# Minibinder variants against an Actinomycetota regulatory protein

The site on this target, a regulatory protein from Actinomycetota, posed a problem of mixed chemistry. Its strands offered aliphatic side chains interspersed with glycines, polar residues and an aspartate. A helical binder had to cover the greasy parts without stranding the polar groups, which are costly to take out of water unless they find a partner.

Target sequence: MRLPIETSNLTFIVVAPPQPVLDFDSKQPRVDANGQPIFTFGVVALGSEGADIINVKVSTEPKGLVLGGQVKVAGLVATTWAMGDRNGVSFRAERVEVLSGPATKAPVAA

Starting design, a 63-residue minibinder: SVPARIRYYIRAAQGLLARRRKEWIPYIRNFIRLLSREVRAYGDPEFERQFRELERRFAELAA

Backbone model:
Amino acid sequence: MRLPIETSNLTFIVVAPPQPVLDFDSKQPRVDANGQPIFTFGVVALGSEGADIINVKVSTEPKGLVLGGQVKVAGLVATTWAMGDRNGVSFRAERVEVLSGPATKAPVAA
Amino acid sequence: SVPARIRYYIRAAQGLLARRRKEWIPYIRNFIRLLSREVRAYGDPEFERQFRELERRFAELAA
Repeated sequence: MRLPIETSNLTFIVVAPPQPVLDFDSKQPRVDANGQPIFTFGVVALGSEGADIINVKVSTEPKGLVLGGQVKVAGLVATTWAMGDRNGVSFRAERVEVLSGPATKAPVAA
Repeated sequence: SVPARIRYYIRAAQGLLARRRKEWIPYIRNFIRLLSREVRAYGDPEFERQFRELERRFAELAA
């Protein structure tokens, strides 16, 4: 089930810089329907009710995403999935825009 | 602005620690290290007080 997320009242802060998504079996880069490589990055989603860490997928490598950077996440959609006894939620965005960068380039371990 | 960024970092760390998710410890640790540098460089005593409380709460989670 696709669940569009209202983001107007959320603040997003990078906690894991982008990495390419690799297909598990073939180890080839996963691509979208247009052949563009898919990347994943980690953010804190900060709202009035609390904070969560989510991993977000986008098509094409987003630029300027560093630890502590504030970003705007546009077109954010959560997709629930189930495979046998396992289930979860994946997040995908249409765009990511850097709003401000941090003063430092700290490495991030995921 | 720098003080606005520090306020967001503090609110984010508070919100993450409140969830008590041990799987987030590596992310929170790196975030606290970044926040420590930002708070020290800025020099506001209230931010320093809030940061010390965050360190205490993180130590409890990571214990």

All structures and binding effects described here were computed predictions, not measurements. Each step made one mutation in the binder and was compared with the incumbent, the best design up to that point.

Step 1. L16P was predicted to impair binding severely. In the starting design, L16 on the first helix lay against target V44, A51, D52 and I53, whereas the proline variant could not be placed reliably. Proline lacks both leucine's reach and the backbone NH that a helix uses for hydrogen bonding, so it may have removed central packing and distorted the helix at once.

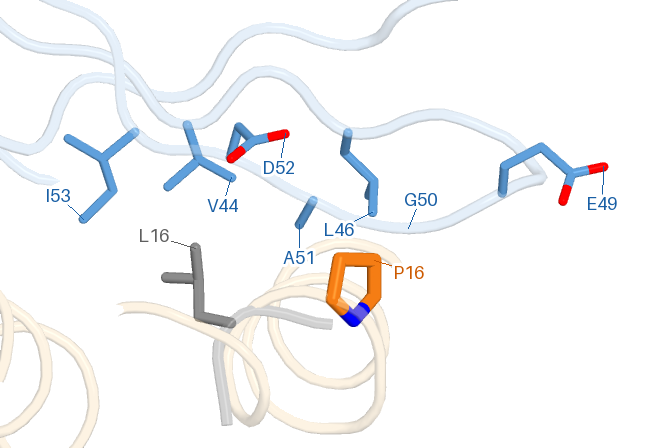
L16P overlaid on the incumbent's pose near target V44, A51, D52 and I53, with the old side chain gray, the new one orange and target residues blue. Dashes in these pictures mark polar contacts in a single prediction; the text goes by what most predictions agree on, which may be fewer bonds.

Step 2. Y9T left predicted binding about the same, and the incumbent stayed. Y9, on the first helix, had rested on target I13 and G68 and hydrogen-bonded to the G68 backbone. Threonine made no lasting contact, but binder Y8 picked up target I13, and binder F31 picked up target V15 and V44. These gains may have offset the loss of the ring.

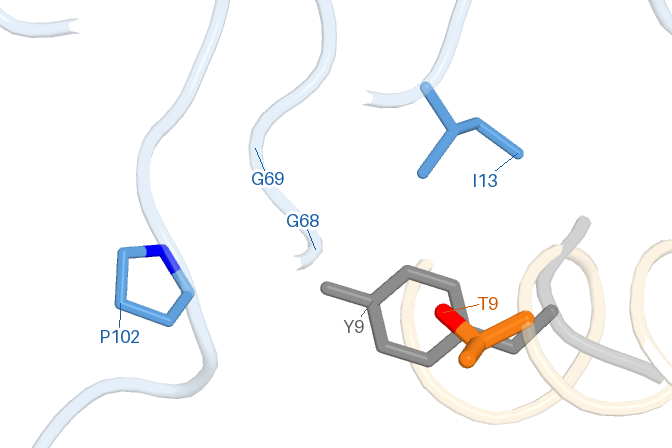
Y9T beside target I13, G68, G69 and P102.

Step 3. With Y27L, the complex was predicted to be greatly destabilized. Y27 on the second helix had covered target V15, A16 and I53, and leucine kept V15 and I53 but missed A16. Binder Y8 gained a hydrogen bond to target T11 and contact with I13 and L46, which did not make up the difference. A broad ring probably covered this nonpolar patch better than a branched chain could.

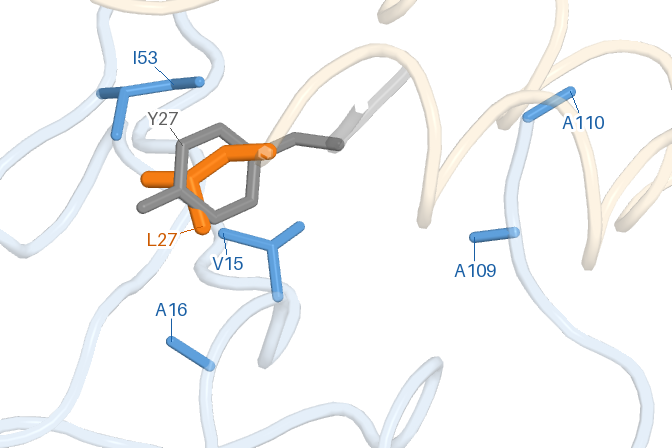
Y27L with target V15, A16 and I53.

Step 4. A large impairment of binding was predicted for R19Y. R19 on the first helix had formed a salt bridge with target D52 and a hydrogen bond to the backbone of target A51. The tyrosine variant gave no dependable binding geometry. A neutral phenol cannot replace arginine's charge pairing, which was a likely reason for the loss.

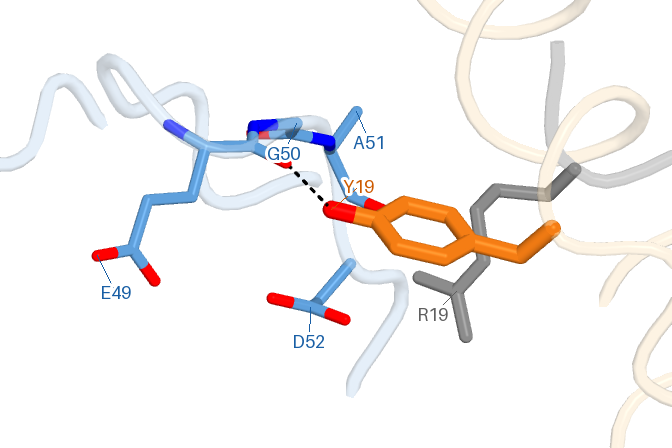
R19Y near target E49, G50, A51 and D52.

Step 5. L34E was predicted to destabilize the complex. Both the old leucine and the new glutamate, on the second helix, lay against target L67, and binder F31 gained contact with target V15. Since the contact survived, the cost presumably came from its chemistry: a carboxylate beside a leucine gives up some hydration and gets no polar partner in return.

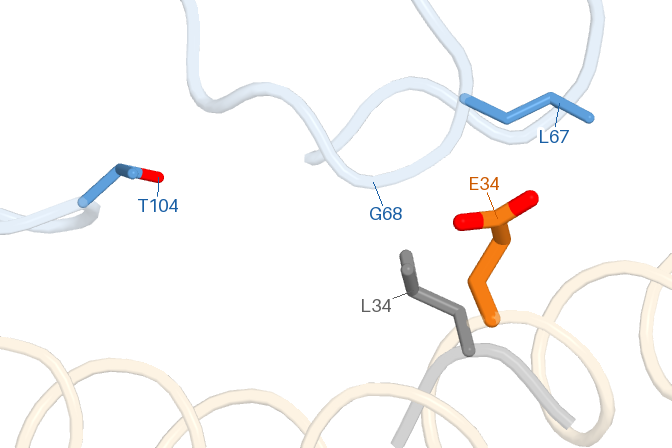
L34E beside target L67, G68 and T104.

Step 6. Predicted binding was sharply impaired by A12L. A12 on the first helix had only grazed target I13, V44, L46 and A51, and with leucine there the binder had no well-defined placement. Those nonpolar neighbors might have seemed to invite a larger group, but the helix probably ran too close to the target to admit one.

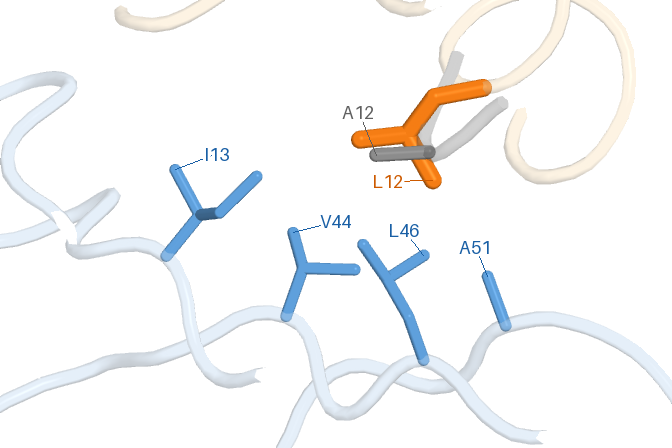
A12L among target I13, V44, L46 and A51.

Step 7. A12W was predicted to destabilize the complex severely. The light contacts of alanine gave way to a model too uncertain to interpret. As with leucine, crowding was the likely cause, since a rigid indole in that space would be expected to lever the first helix off the target's strands. The starting design remained the incumbent.

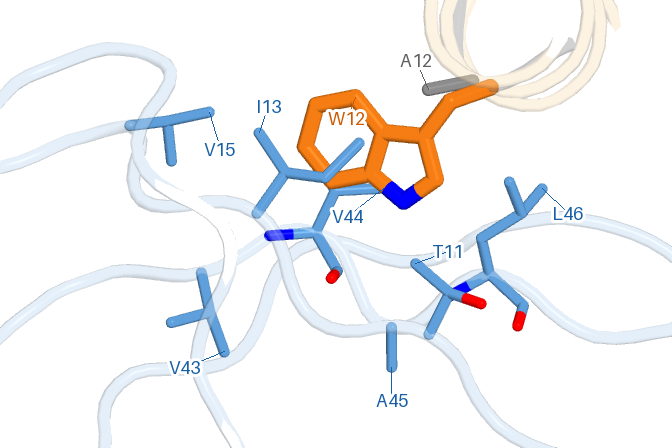
A12W overlaid on the incumbent's pose near target I13, V15, V44 and L46.

Step 8. I32L was predicted to improve binding and was carried forward. Neither residue at this second-helix position touched the target consistently, but the binder shifted on the site. Binder Y8 gained contact with target L46 and a hydrogen bond to the G47 backbone. Binder Y9 moved onto target L46, giving up I13 and G68 along with its hydrogen bond. The benefit appeared to be indirect, perhaps because leucine suits a helix better than β-branched isoleucine, or because it altered the binder's internal packing.

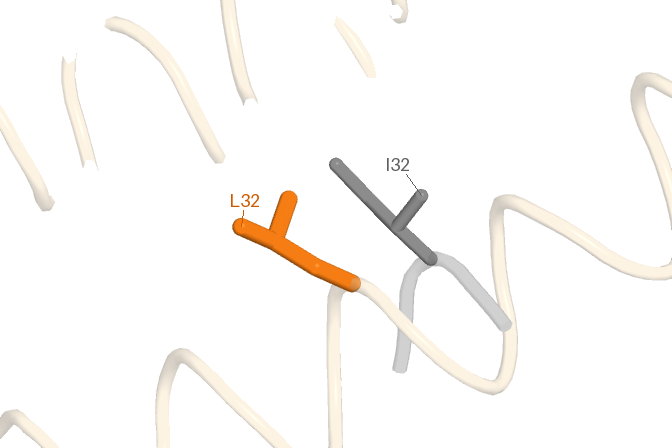
I32L, with no target residue close enough to be drawn.

Step 9. L16Y, made in the I32L incumbent, was predicted to impair binding greatly. Leucine had still been nestled against target V44, A51, D52 and I53, while the tyrosine variant found no convincing position. Tyrosine retains the backbone NH that proline lacks, so this result suggested that side-chain fit mattered in itself. The long ring with its polar tip probably did not suit the space.

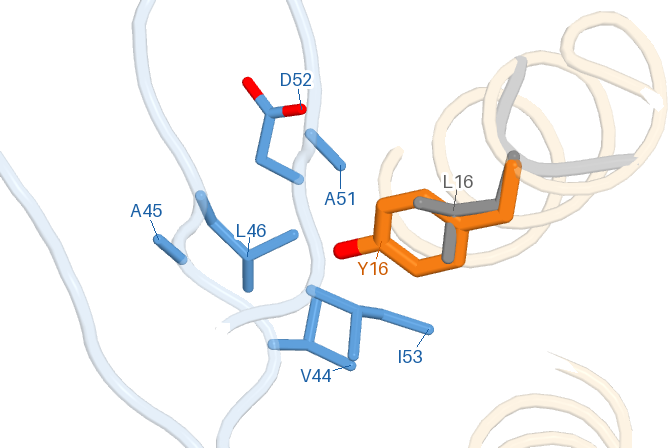
L16Y overlaid on the incumbent's pose near target V44, L46, A51, D52 and I53.

Step 10. F51A was predicted to stabilize the complex, and the incumbent became I32L+F51A. This position on the binder's third helix had no persistent target contact before or after. Elsewhere, binder Y8 lost its hydrogen bond to target G47, and binder Y9 left target L46. The contacts did not explain the gain, although removing a bulky ring might have let the helices settle differently.

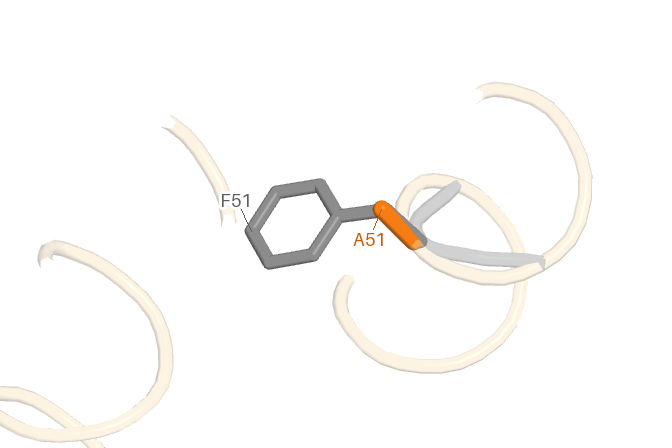
F51A, with the previous binder overlaid on the new pose and no target residue near enough to show.

Step 11. L16Y, now in the I32L+F51A background, was predicted to destabilize the complex heavily. Leucine's packing with target V44, A51, D52 and I53 again gave way to an unresolved binding mode. Agreement between the two backgrounds suggested a local mismatch that the change in the third helix did nothing to relieve.

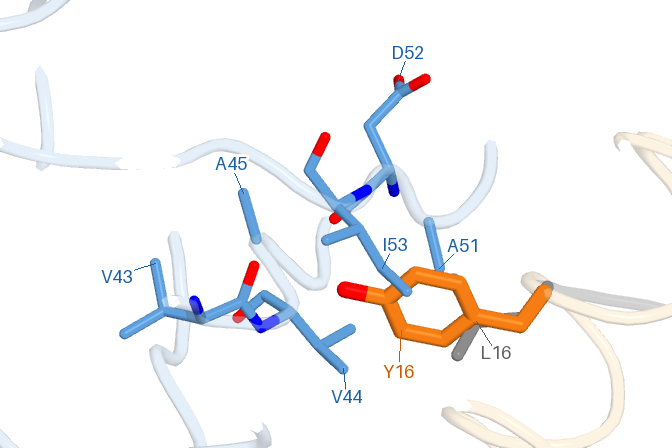
L16Y overlaid on the incumbent's pose beside target V43, V44, A51, D52 and I53.

Step 12. An improvement in binding was predicted for N30P, which made I32L+F51A+N30P the incumbent. Asparagine and proline alike only brushed target L67 from the second helix, but binder A12 now sat firmly against target V44. Proline often bends a helix and restricts its backbone, and here that may have adjusted how the neighboring helix met the target.

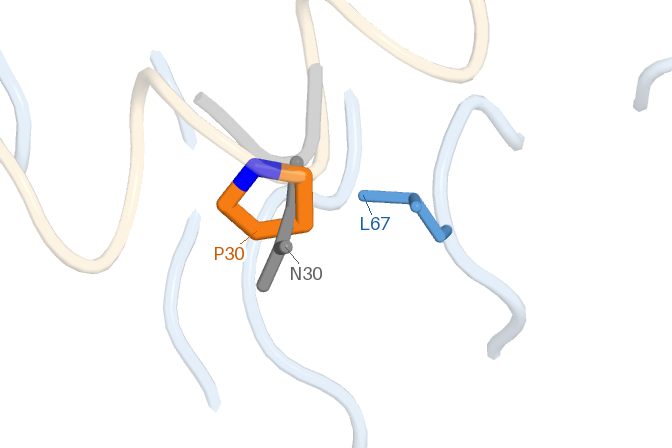
N30P next to target L67.

Step 13. Y9N was predicted to impair binding. In this incumbent, Y9 was back on target I13 and G68, with its hydrogen bond to the G68 backbone. Asparagine kept that bond but lost the packing, while binder R5 lost target P102 and binder F31 gained target G68. The hydrogen bond alone was apparently insufficient. Because threonine had been tolerated in step 2, the ring's value probably depended on the background and on how well its neighbors compensated.

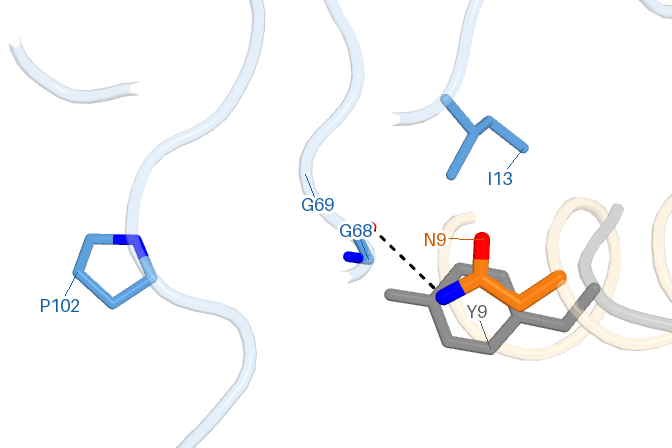
Y9N beside target I13, G68, G69 and P102.

Step 14. For L16K, the prediction was a strongly destabilized complex. Where leucine had fitted against target V44, A51, D52 and I53, lysine yielded no trustworthy arrangement. Pairing with D52 was conceivable, but binder R19 already served that aspartate, and the other neighbors were nonpolar. Burying a charge among them was probably too costly.

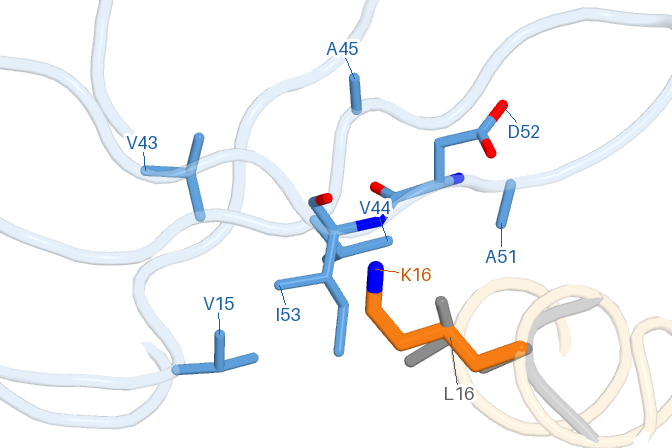
L16K overlaid on the incumbent's pose near target V44, A51, D52 and I53.

Step 15. Y27V was predicted to destabilize the complex. The incumbent's tyrosine covered target V15, A16 and I53 and also hydrogen-bonded to target N55. Valine held on to V15 and I53 but reached neither A16 nor N55. Leucine had also lost A16 in step 3, which supported the inference that the ring's reach mattered. The backgrounds differed, so the two replacements could not be ranked directly.

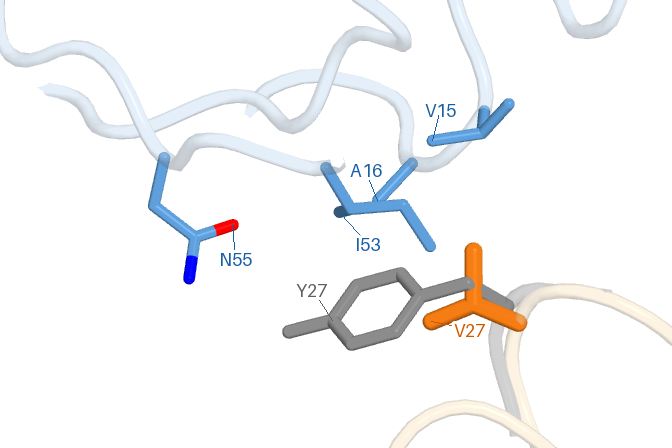
Y27V with target V15, A16, I53 and N55.

Step 16. Y8H made little difference to predicted binding and was not kept. Y8 on the first helix had leaned on target T11, whereas histidine only skimmed target L46. The hydrogen bond from binder Y27 to target N55 also disappeared. Neither lost interaction therefore seemed essential, which pointed to packing as the larger part of Y27's contribution.

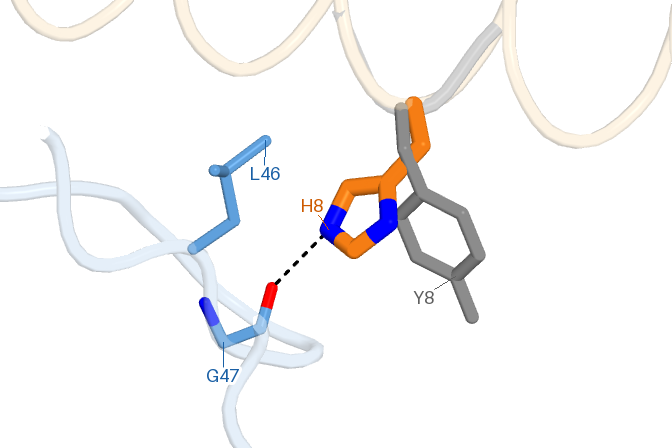
Y8H near target L46 and G47, with the previous binder overlaid on the new pose.

Step 17. A12L, made in the triple mutant, was predicted to impair binding severely. Alanine had rested on target V44, and leucine reached I13 and L46 as well, both of which binder Y8 also gained. However, binder Y9 lost target I13, binder R11 lost target L46, and binder L16 lost target D52. The larger side chain seemed to win its contacts by displacing its neighbors, consistent with the crowding inferred in steps 6 and 7.

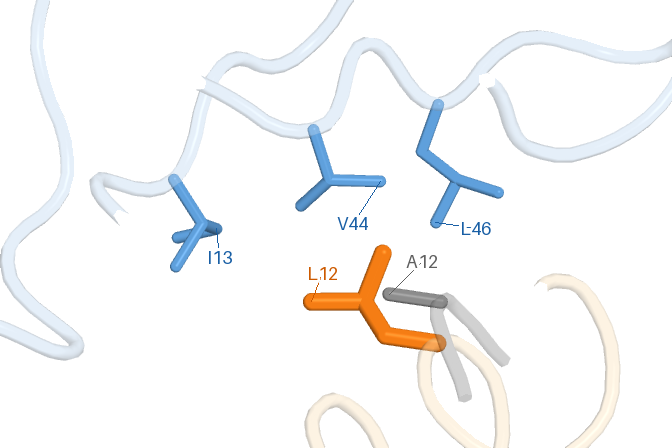
A12L among target I13, V44 and L46.

Step 18. R11Y left the predicted stability of the complex essentially unchanged, so arginine stayed. Both residues lay against target L46 from the first helix, and tyrosine added a hydrogen bond to the backbone of target G47. Arginine's aliphatic stem and tyrosine's ring apparently served about equally well as cover for the leucine, and the added bond brought no evident advantage.

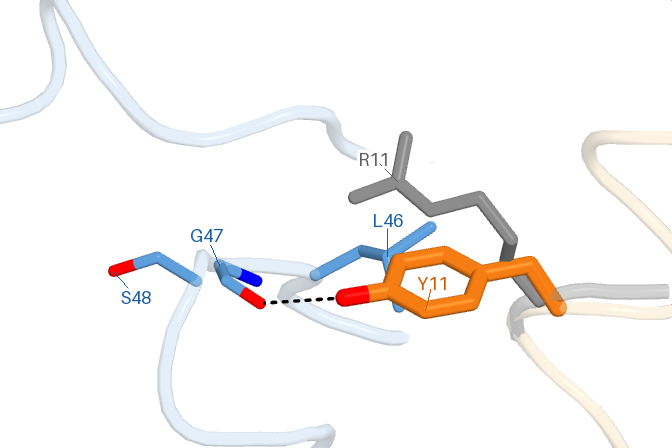
R11Y beside target L46, G47 and S48.

The best design overall was N30P+I32L+F51A. Together these mutations were predicted to improve binding greatly over the start, and the interface was modelled with confidence.

Final sequence: SVPARIRYYIRAAQGLLARRRKEWIPYIRPFLRLLSREVRAYGDPEFERQARELERRFAELAA

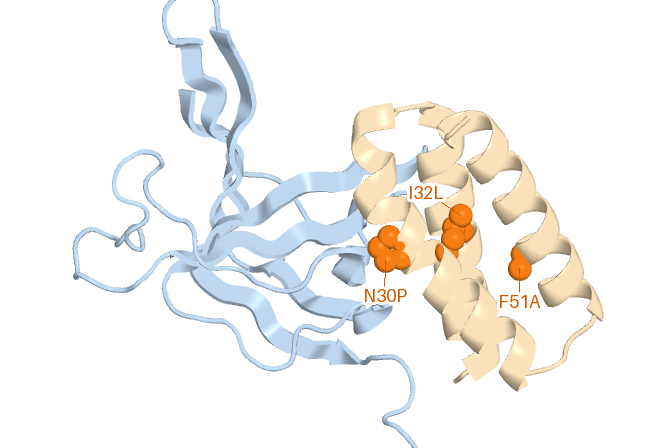
The whole final complex, with the target pale blue, the binder pale orange and the side chains of N30P+I32L+F51A as orange spheres.

The predictions favored a binder whose first two helices laid well-fitted nonpolar groups across target I13, V15, V44 and I53. On the binder, that meant a small alanine at position 12, leucine at 16 and the broad ring of tyrosine at 27, supported by arginine at 19 to pair with target D52 and a nonpolar residue at 34 to meet target L67. Tyrosine at binder position 9 was preferred to asparagine in the final background, while positions 8 and 11 tolerated the alternatives tried. Binder R5, W24 and F31 also made contacts in the final model but were never varied.

The predictions also favored P30, L32 and A51 in the binder, positions with little or no target contact that probably acted through its shape. They argued against bulk at position 12, proline, tyrosine or lysine at 16, trading the charge at 19 for a ring, smaller aliphatic residues at 27, and an acid at 34.